The target is hydroxyacylglutathione hydrolase from Halanaerobium, represented by a sequence that may be a single domain of the enzyme: MKLKKFTVGEIMSKSYIVSNNGKAIVIDPGAEGKKLYKYLQENNLELKYIINTHGHFDHIAANEFLKNKTDAKIMAHPKADLKFKDPKLNLSQVLKRQKITSPSVDIALNDGDIIDFEGLKLRIIYTPGHSEDGISIYLESEKILFPGDCIFASGVGRTDFSDSDFEKLTNSIEEKIFSLPDNTTFYPGHGADNIISSFKNRVWPALK

The site consists mostly of loops, together with a short helical stretch, and mixes hydrophobic side chains with charged ones. The starting design is a helical minibinder of 75 residues: NLDNFDKEKLAELIAEGEEVIEKSKREIGGKKFTFEDLEKIVDEWEKLVRRIFPDANEKQVEKLQNLLPAVLMQQ

Predicted complex (target, then binder):
């Protein structure tokens, strides 16, 4: 298994490529689809899935480009489809003065779903709070978490957007994220990576 | 890529822009941003960009505009 990290676009969101056995998943292709596709070609990788942690524009903007270049299926929470189709809901219209959209969700992901990808098991965790459609992706064998914008290395996702909810975010973190092994490394939708034990003991107490 | 912009002016833009966001949060009193609230933040940010970088061309303005969602989404 190989993990490649990308900081993409002027917003500097994070995209991740997980590869195994010549196949790949892209998590949150938020911009620069050409750069992501070039990496796939140079490494002879077949893109199987695009997985979106949530439907804000800076996590989905390269979905269409990659789907048009590959046979990849788009996976996300079913509520993400509303944002995929509506520049107002994904915030591209107001924050970028652009109408960014994505093709529809091909495969709906719900809490507790398990993706079997080339012998790797990815467990889907429904983690709303930053957005109503937020999921986290737990790669069990590697103890790696992709929390999207639920948690960051030194903070948490904001909860003042129309579909945000601070109490739901708190519950997602305390009841679901903190139930994972303490030595889990997480790769968020923005910024640096961190370890759950460090976030739990050094970051979360100051935010609560 | 922001390497071509003056670092002190970028720091000024970010600091003043963060203040605009914080003022807007206080004004809504812990409620949620409406579409109109976000439009006002974007408009205030554009005014900051054009004041701090008065000689920027439209491509440069667009790049500096995109710092707003980067700051906003990471808070």

All structures and binding effects described here are computed, not measured. Initially, the loop after the binder's first helix lies against target Asp160 and Phe161. The second helix faces target Val94, Leu95 and Arg97, and the third runs past target Ile11, Leu95, Arg158 and His190. Each mutant is made from, and compared with, the best design so far, called the template.

The first mutant combines L2F, F35D and Q74S, and its predicted affinity is higher. Binder Phe2 only grazes target Glu10, while Asp35 gives up most of the former phenylalanine's contact with target Lys88, Gln93 and Val94. Binder Ser74 stays against target His190, and neighbouring Gln75 gains a backbone hydrogen bond to target Arg158. A smaller residue may let the chain end settle, although no substitution is isolated. All three enter the template.

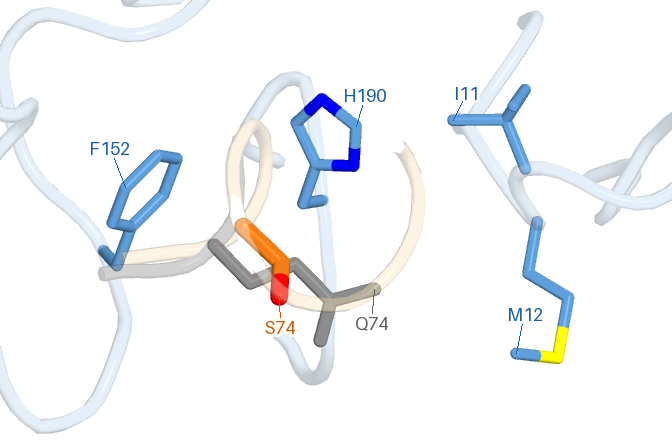
Q74S beside target Phe152 and His190, with the old side chain gray, the new one orange and target residues blue. Throughout, dashed lines are the polar contacts of just the one model drawn; the discussion ignores those that don't recur across predictions.

With K25Q, Q65M and V71I, predicted binding is improved. In the binder's first helix, Gln25 replaces a salt bridge to target Asp160 with a hydrogen bond, possibly easing repulsion from nearby target Arg158. Binder position 65 still only brushes target Arg97, and position 71 has no persistent contact. The three are carried forward together.

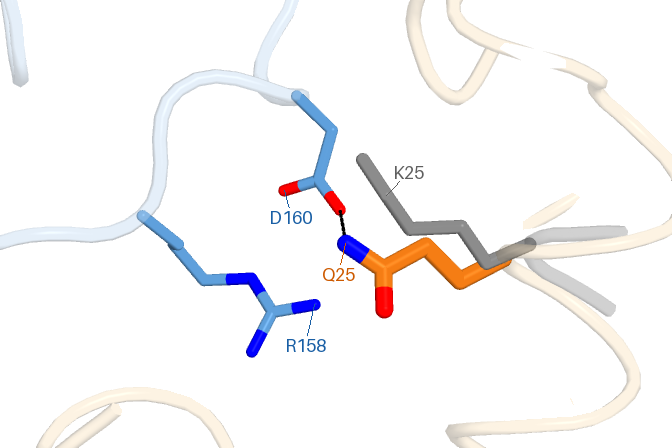
K25Q with target Arg158 and Asp160.

L38H makes the modelled interaction much weaker. In the second helix, binder Leu38 rests on target Val94; histidine also reaches target Leu95 and Phe161 and hydrogen-bonds to Arg158. However, binder Leu72 loses target Leu95, and binder Gln25 and Asn66 lose hydrogen bonds. A polar ring probably fits this hydrophobic cluster poorly, and leucine stays.

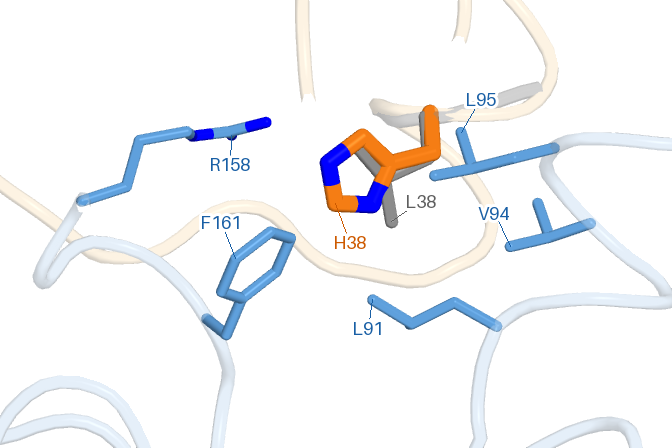
L38H among target Val94, Leu95, Arg158 and Phe161.

For F33L, L72E and Q75S, predicted affinity is much lower. The backbone hydrogen bonds at all three binder positions survive, but Glu72 exchanges leucine's packing against target Leu95, Arg158 and Phe161 for a salt bridge to that arginine. Binder Ser75 also lacks glutamine's additional hydrogen bond to it. The ion pair may not repay the lost hydrophobic burial, and the template stands.

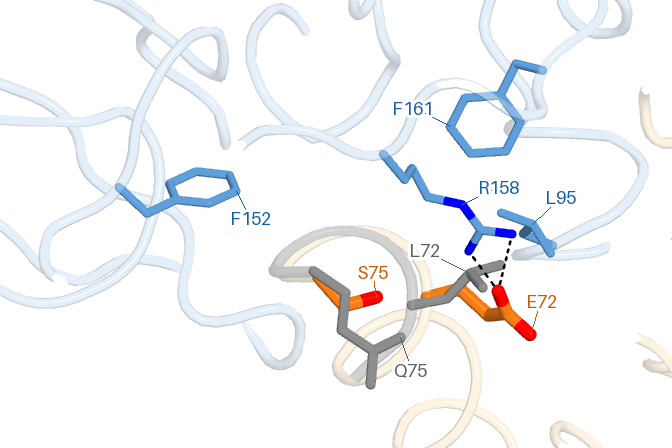
L72E and Q75S near target Leu95, Arg158 and Phe161.

The combination of F33N, L38P and E39R is computed to be strongly unfavorable and is discarded. The binder cannot be placed reliably, so the fate of its contacts with target Asp160 and Val94 is unknown. Proline, which lacks a backbone amide hydrogen, may disrupt the second helix.

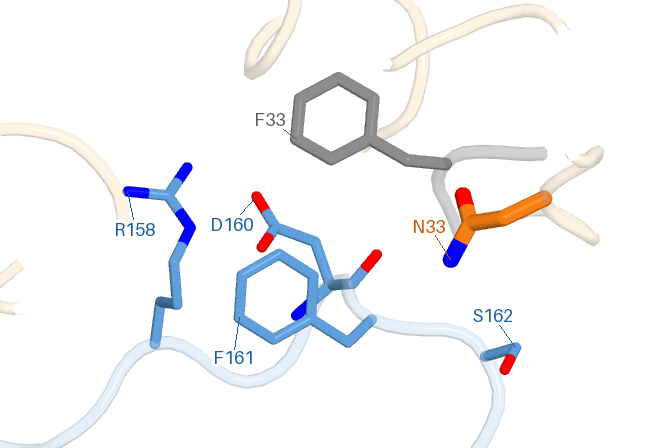
F33N, laid onto the template's pose, near target Asp160 and Phe161.

K47A, M65Q and S74Q together reduce predicted binding. Binder position 47 makes no lasting contact in either form, position 65 still grazes target Arg97, and position 74 still meets target His190. The contacts do not explain the decline, although two previously adopted substitutions are reversed. The template is retained.

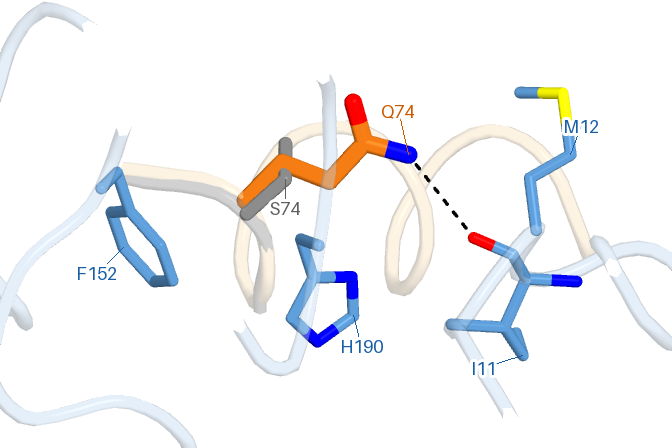
S74Q beside target Ile11, Met12, Phe152 and His190.

K63N leaves predicted binding essentially unchanged and is not adopted. The shorter side chain in the third helix no longer reaches target Glu10, and binder Asn66 loses its hydrogen bond to the same residue. These contacts appear to contribute little.

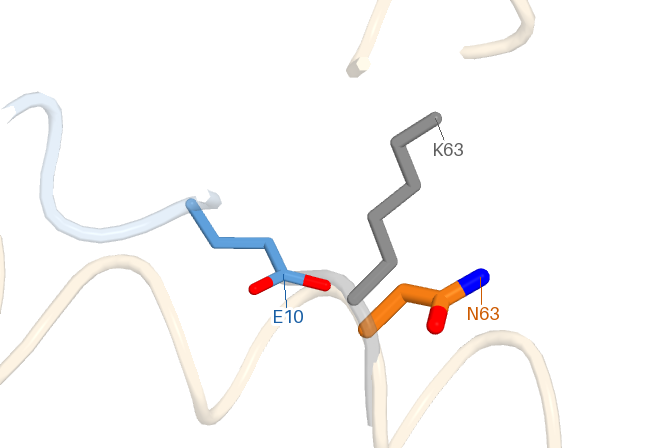
K63N with target Glu10.

When L38M, L72I and M73Y are combined, the modelled interaction gets far weaker. Binder Met38 extends to target Leu95 and Phe161, but the β-branched Ile72 loses both. Binder Tyr73 shifts from target His56, Leu91 and Leu95 toward Ile11 and Phe57, and backbone hydrogen bonds to target His190 and Arg158 disappear. The new shapes may unseat the end of the third helix, and none is kept.

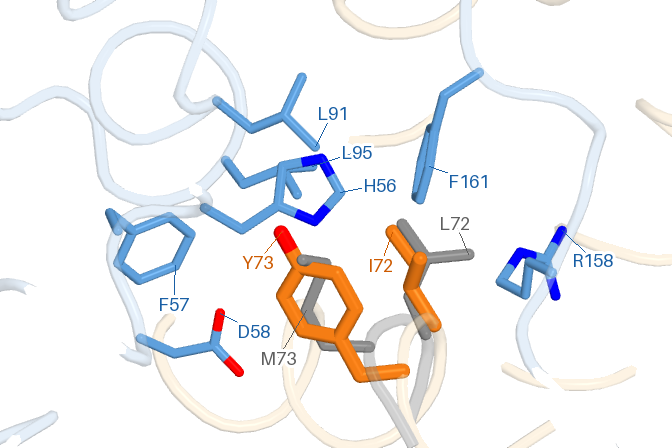
M73Y and L72I among target His56, Phe57, Leu95, Arg158 and Phe161.

Predicted affinity is lower with L38I, S74N and Q75H. Binder Ile38 adds contact with target Leu95, and binder Asn74 hydrogen-bonds to target Ile11 and His190. Binder His75, however, loses glutamine's hydrogen bonds to target Arg158, which plausibly outweighs these gains. The template remains as it was.

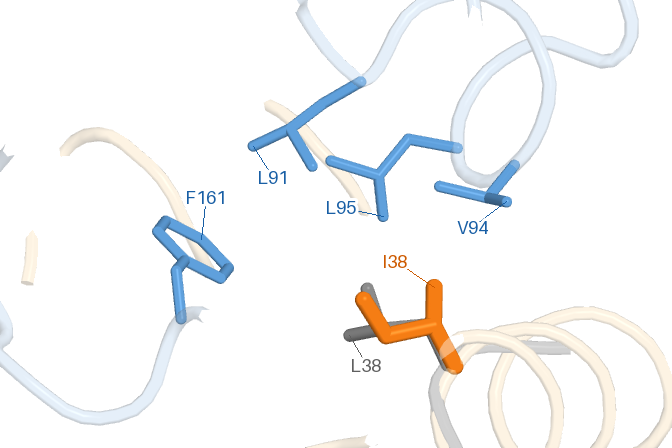
L38I near target Leu91, Val94, Leu95 and Phe161.

The mutant carrying I28L, D35T and L72Y shows greatly reduced predicted binding and is set aside. Binder positions 28 and 35 have little or no target contact before or after. Binder Tyr72 keeps leucine's partners and adds a hydrogen bond to target Asp160, so the contacts offer no clear explanation; the cost of burying a hydroxyl is one possibility.

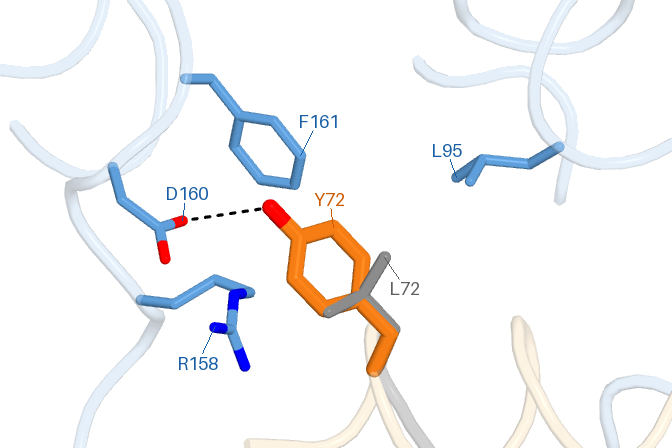
L72Y with target Leu95, Arg158, Asp160 and Phe161.

F33M, M65L and S74G lower predicted affinity sharply. Binder Met33 preserves the backbone bond to target Asp160 and reaches Phe161, while binder Leu72 loses its packing against target Arg158 and Phe161. Binder Leu65 leaves target Arg97, and binder Gly74 only skims target His190. Disturbed packing or glycine's flexibility could be responsible, and the template is kept.

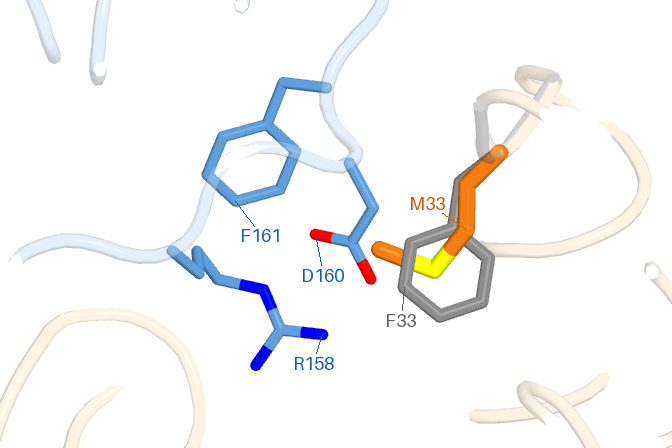
F33M beside target Arg158, Asp160 and Phe161.

With K23R, K32P and S74Q, the modelled interaction gets weaker. Binder Lys32 lies along target Asp160 and Phe161 and hydrogen-bonds to the backbone of Ser164, whereas proline makes only glancing contacts. Binder Gln74 gains a bond to the backbone of target Ile11, and position 23 stays out of contact. The loosened loop is a plausible cause, though Gln74 also appears in an earlier unfavorable mutant. None is retained.

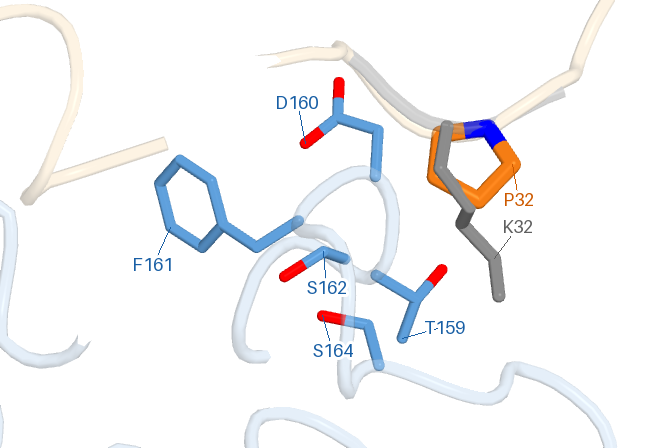
K32P near target Asp160, Phe161, Ser162 and Ser164.

P69I is computed to be favorable. Binder Pro69 contacts only target Ile11, whereas isoleucine also reaches Leu95 and Lys96. Binder Leu38 gains target Leu95 and Phe161, and binder Asp35 closes on target Val94, although binder Met73 loses target Asp58. The larger hydrophobic side chain probably fills space while restoring a backbone amide hydrogen to the third helix. This mutant becomes the template.

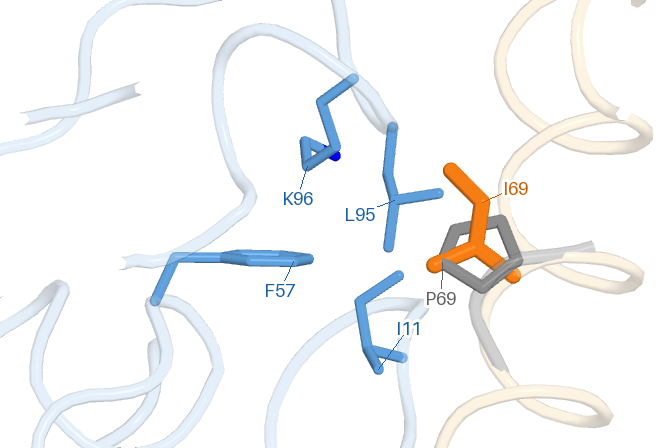
P69I among target Ile11, Phe57, Leu95 and Lys96.

E39A, I69P and A70R give reduced predicted binding and are not carried forward. With proline back, the contacts just gained disappear, and binder Ala39 scarcely reaches target Val94. Binder Arg70 adds contact with target Met12 and a bond to the backbone of Glu10, apparently without compensating.

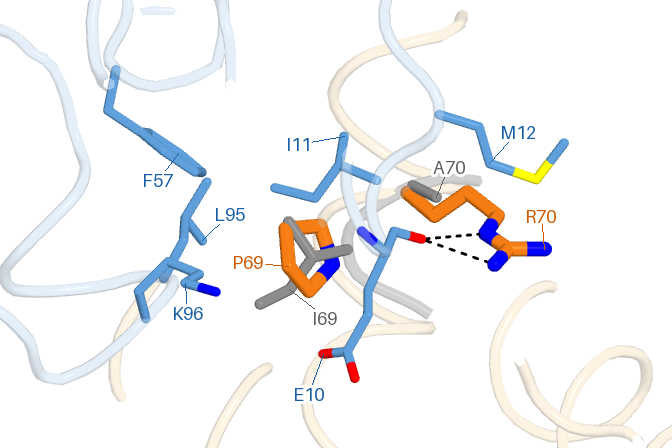
I69P and A70R near target Glu10, Ile11, Met12 and Leu95.

For V49A, E62K and A70R, predicted affinity is about the same, and the template stands. Binder Arg70 extends from target Ile11 to Met12, binder Lys62 loses glutamate's hydrogen bond to target Gln98, and position 49 has no regular partner. Several contacts with target Glu10 and Ile11 also lapse. These changes may be minor or may cancel.

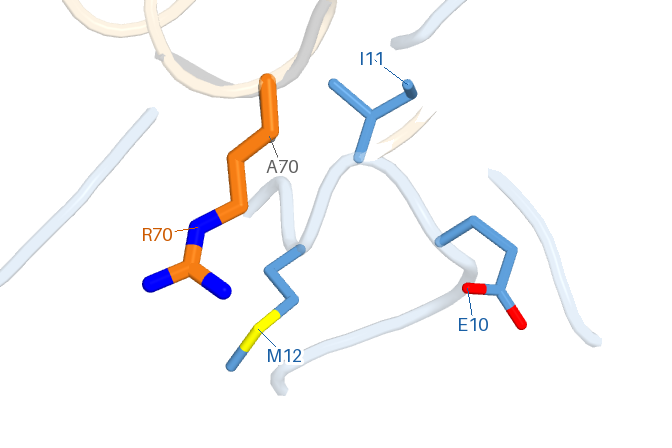
A70R beside target Glu10, Ile11 and Met12.

E46Y is computed to be roughly neutral and is not adopted. Binder Glu46 forms a salt bridge with target Arg97, which tyrosine merely brushes. That bridge seems dispensable, perhaps because binder Asp43 pairs with the same arginine.

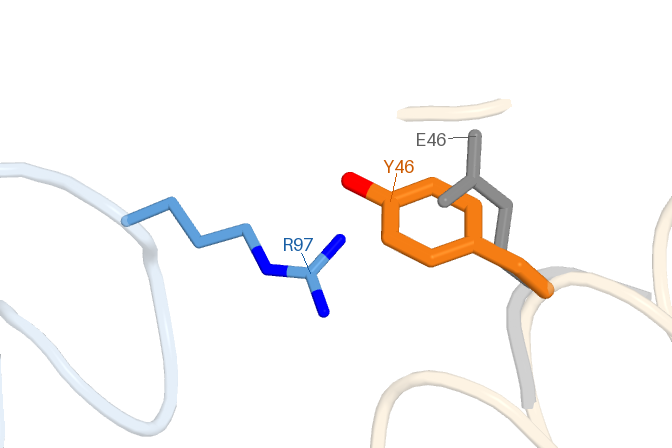
E46Y with target Arg97.

After L72F, predicted binding is effectively unchanged. Binder Phe72 keeps leucine's contacts with target Leu95, Arg158 and Phe161, including the backbone hydrogen bond, suggesting that a nonpolar ring can be accommodated here. Leucine remains in the template.

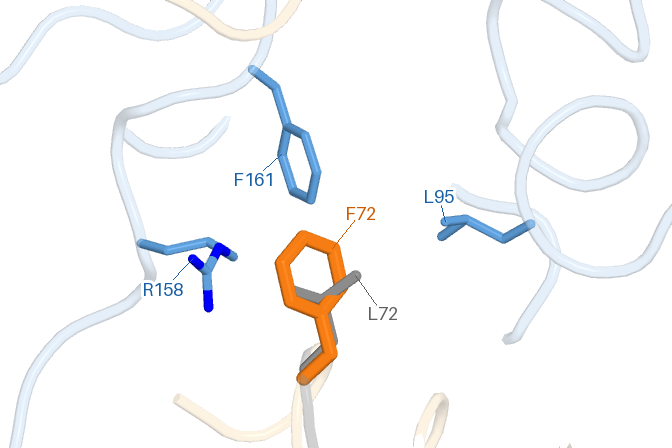
L72F among target Leu95, Arg158 and Phe161.

The best design overall carries L2F, K25Q, F35D, Q65M, P69I, V71I and Q74S. Its interface is modelled with confidence, and its predicted affinity is much higher than that of the starting design: NFDNFDKEKLAELIAEGEEVIEKSQREIGGKKFTDEDLEKIVDEWEKLVRRIFPDANEKQVEKLMNLLIAILMSQ

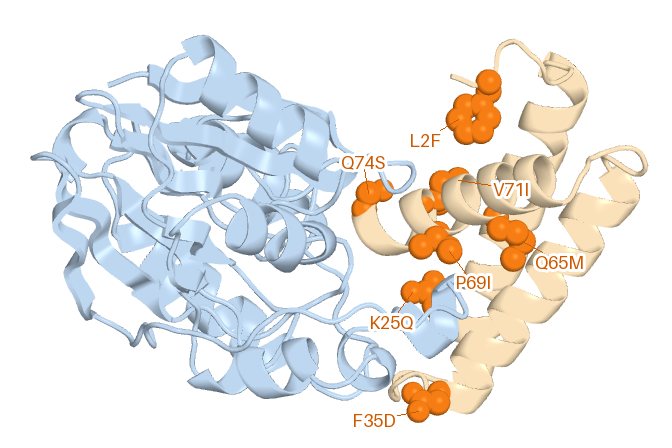
The final complex, with the target pale blue, the binder pale orange and side chains that differ from the start as orange spheres.

Against this target, the predictions favor a hydrophobic core of binder Leu38, Ile69, Leu72 and Met73 covering target Ile11, Leu91, Val94, Leu95 and Phe161. Single substitutions support leucine over histidine at 38, isoleucine over proline at 69, and either leucine or phenylalanine at 72. Evidence from combined substitutions, which is less direct, favors binder Met73, along with Gln25, Lys32 and Phe33 around target Asp160, a small serine at 74 against target His190, and glutamine at 75 bonded to target Arg158.

Polar contacts from binder positions 46, 62 and 63 appear more replaceable. The predictions argue against proline in the contacting helices, polar or charged groups at binder positions 38 and 72, and changes that loosen the binder's C-terminus, even when these bring a new hydrogen bond or salt bridge.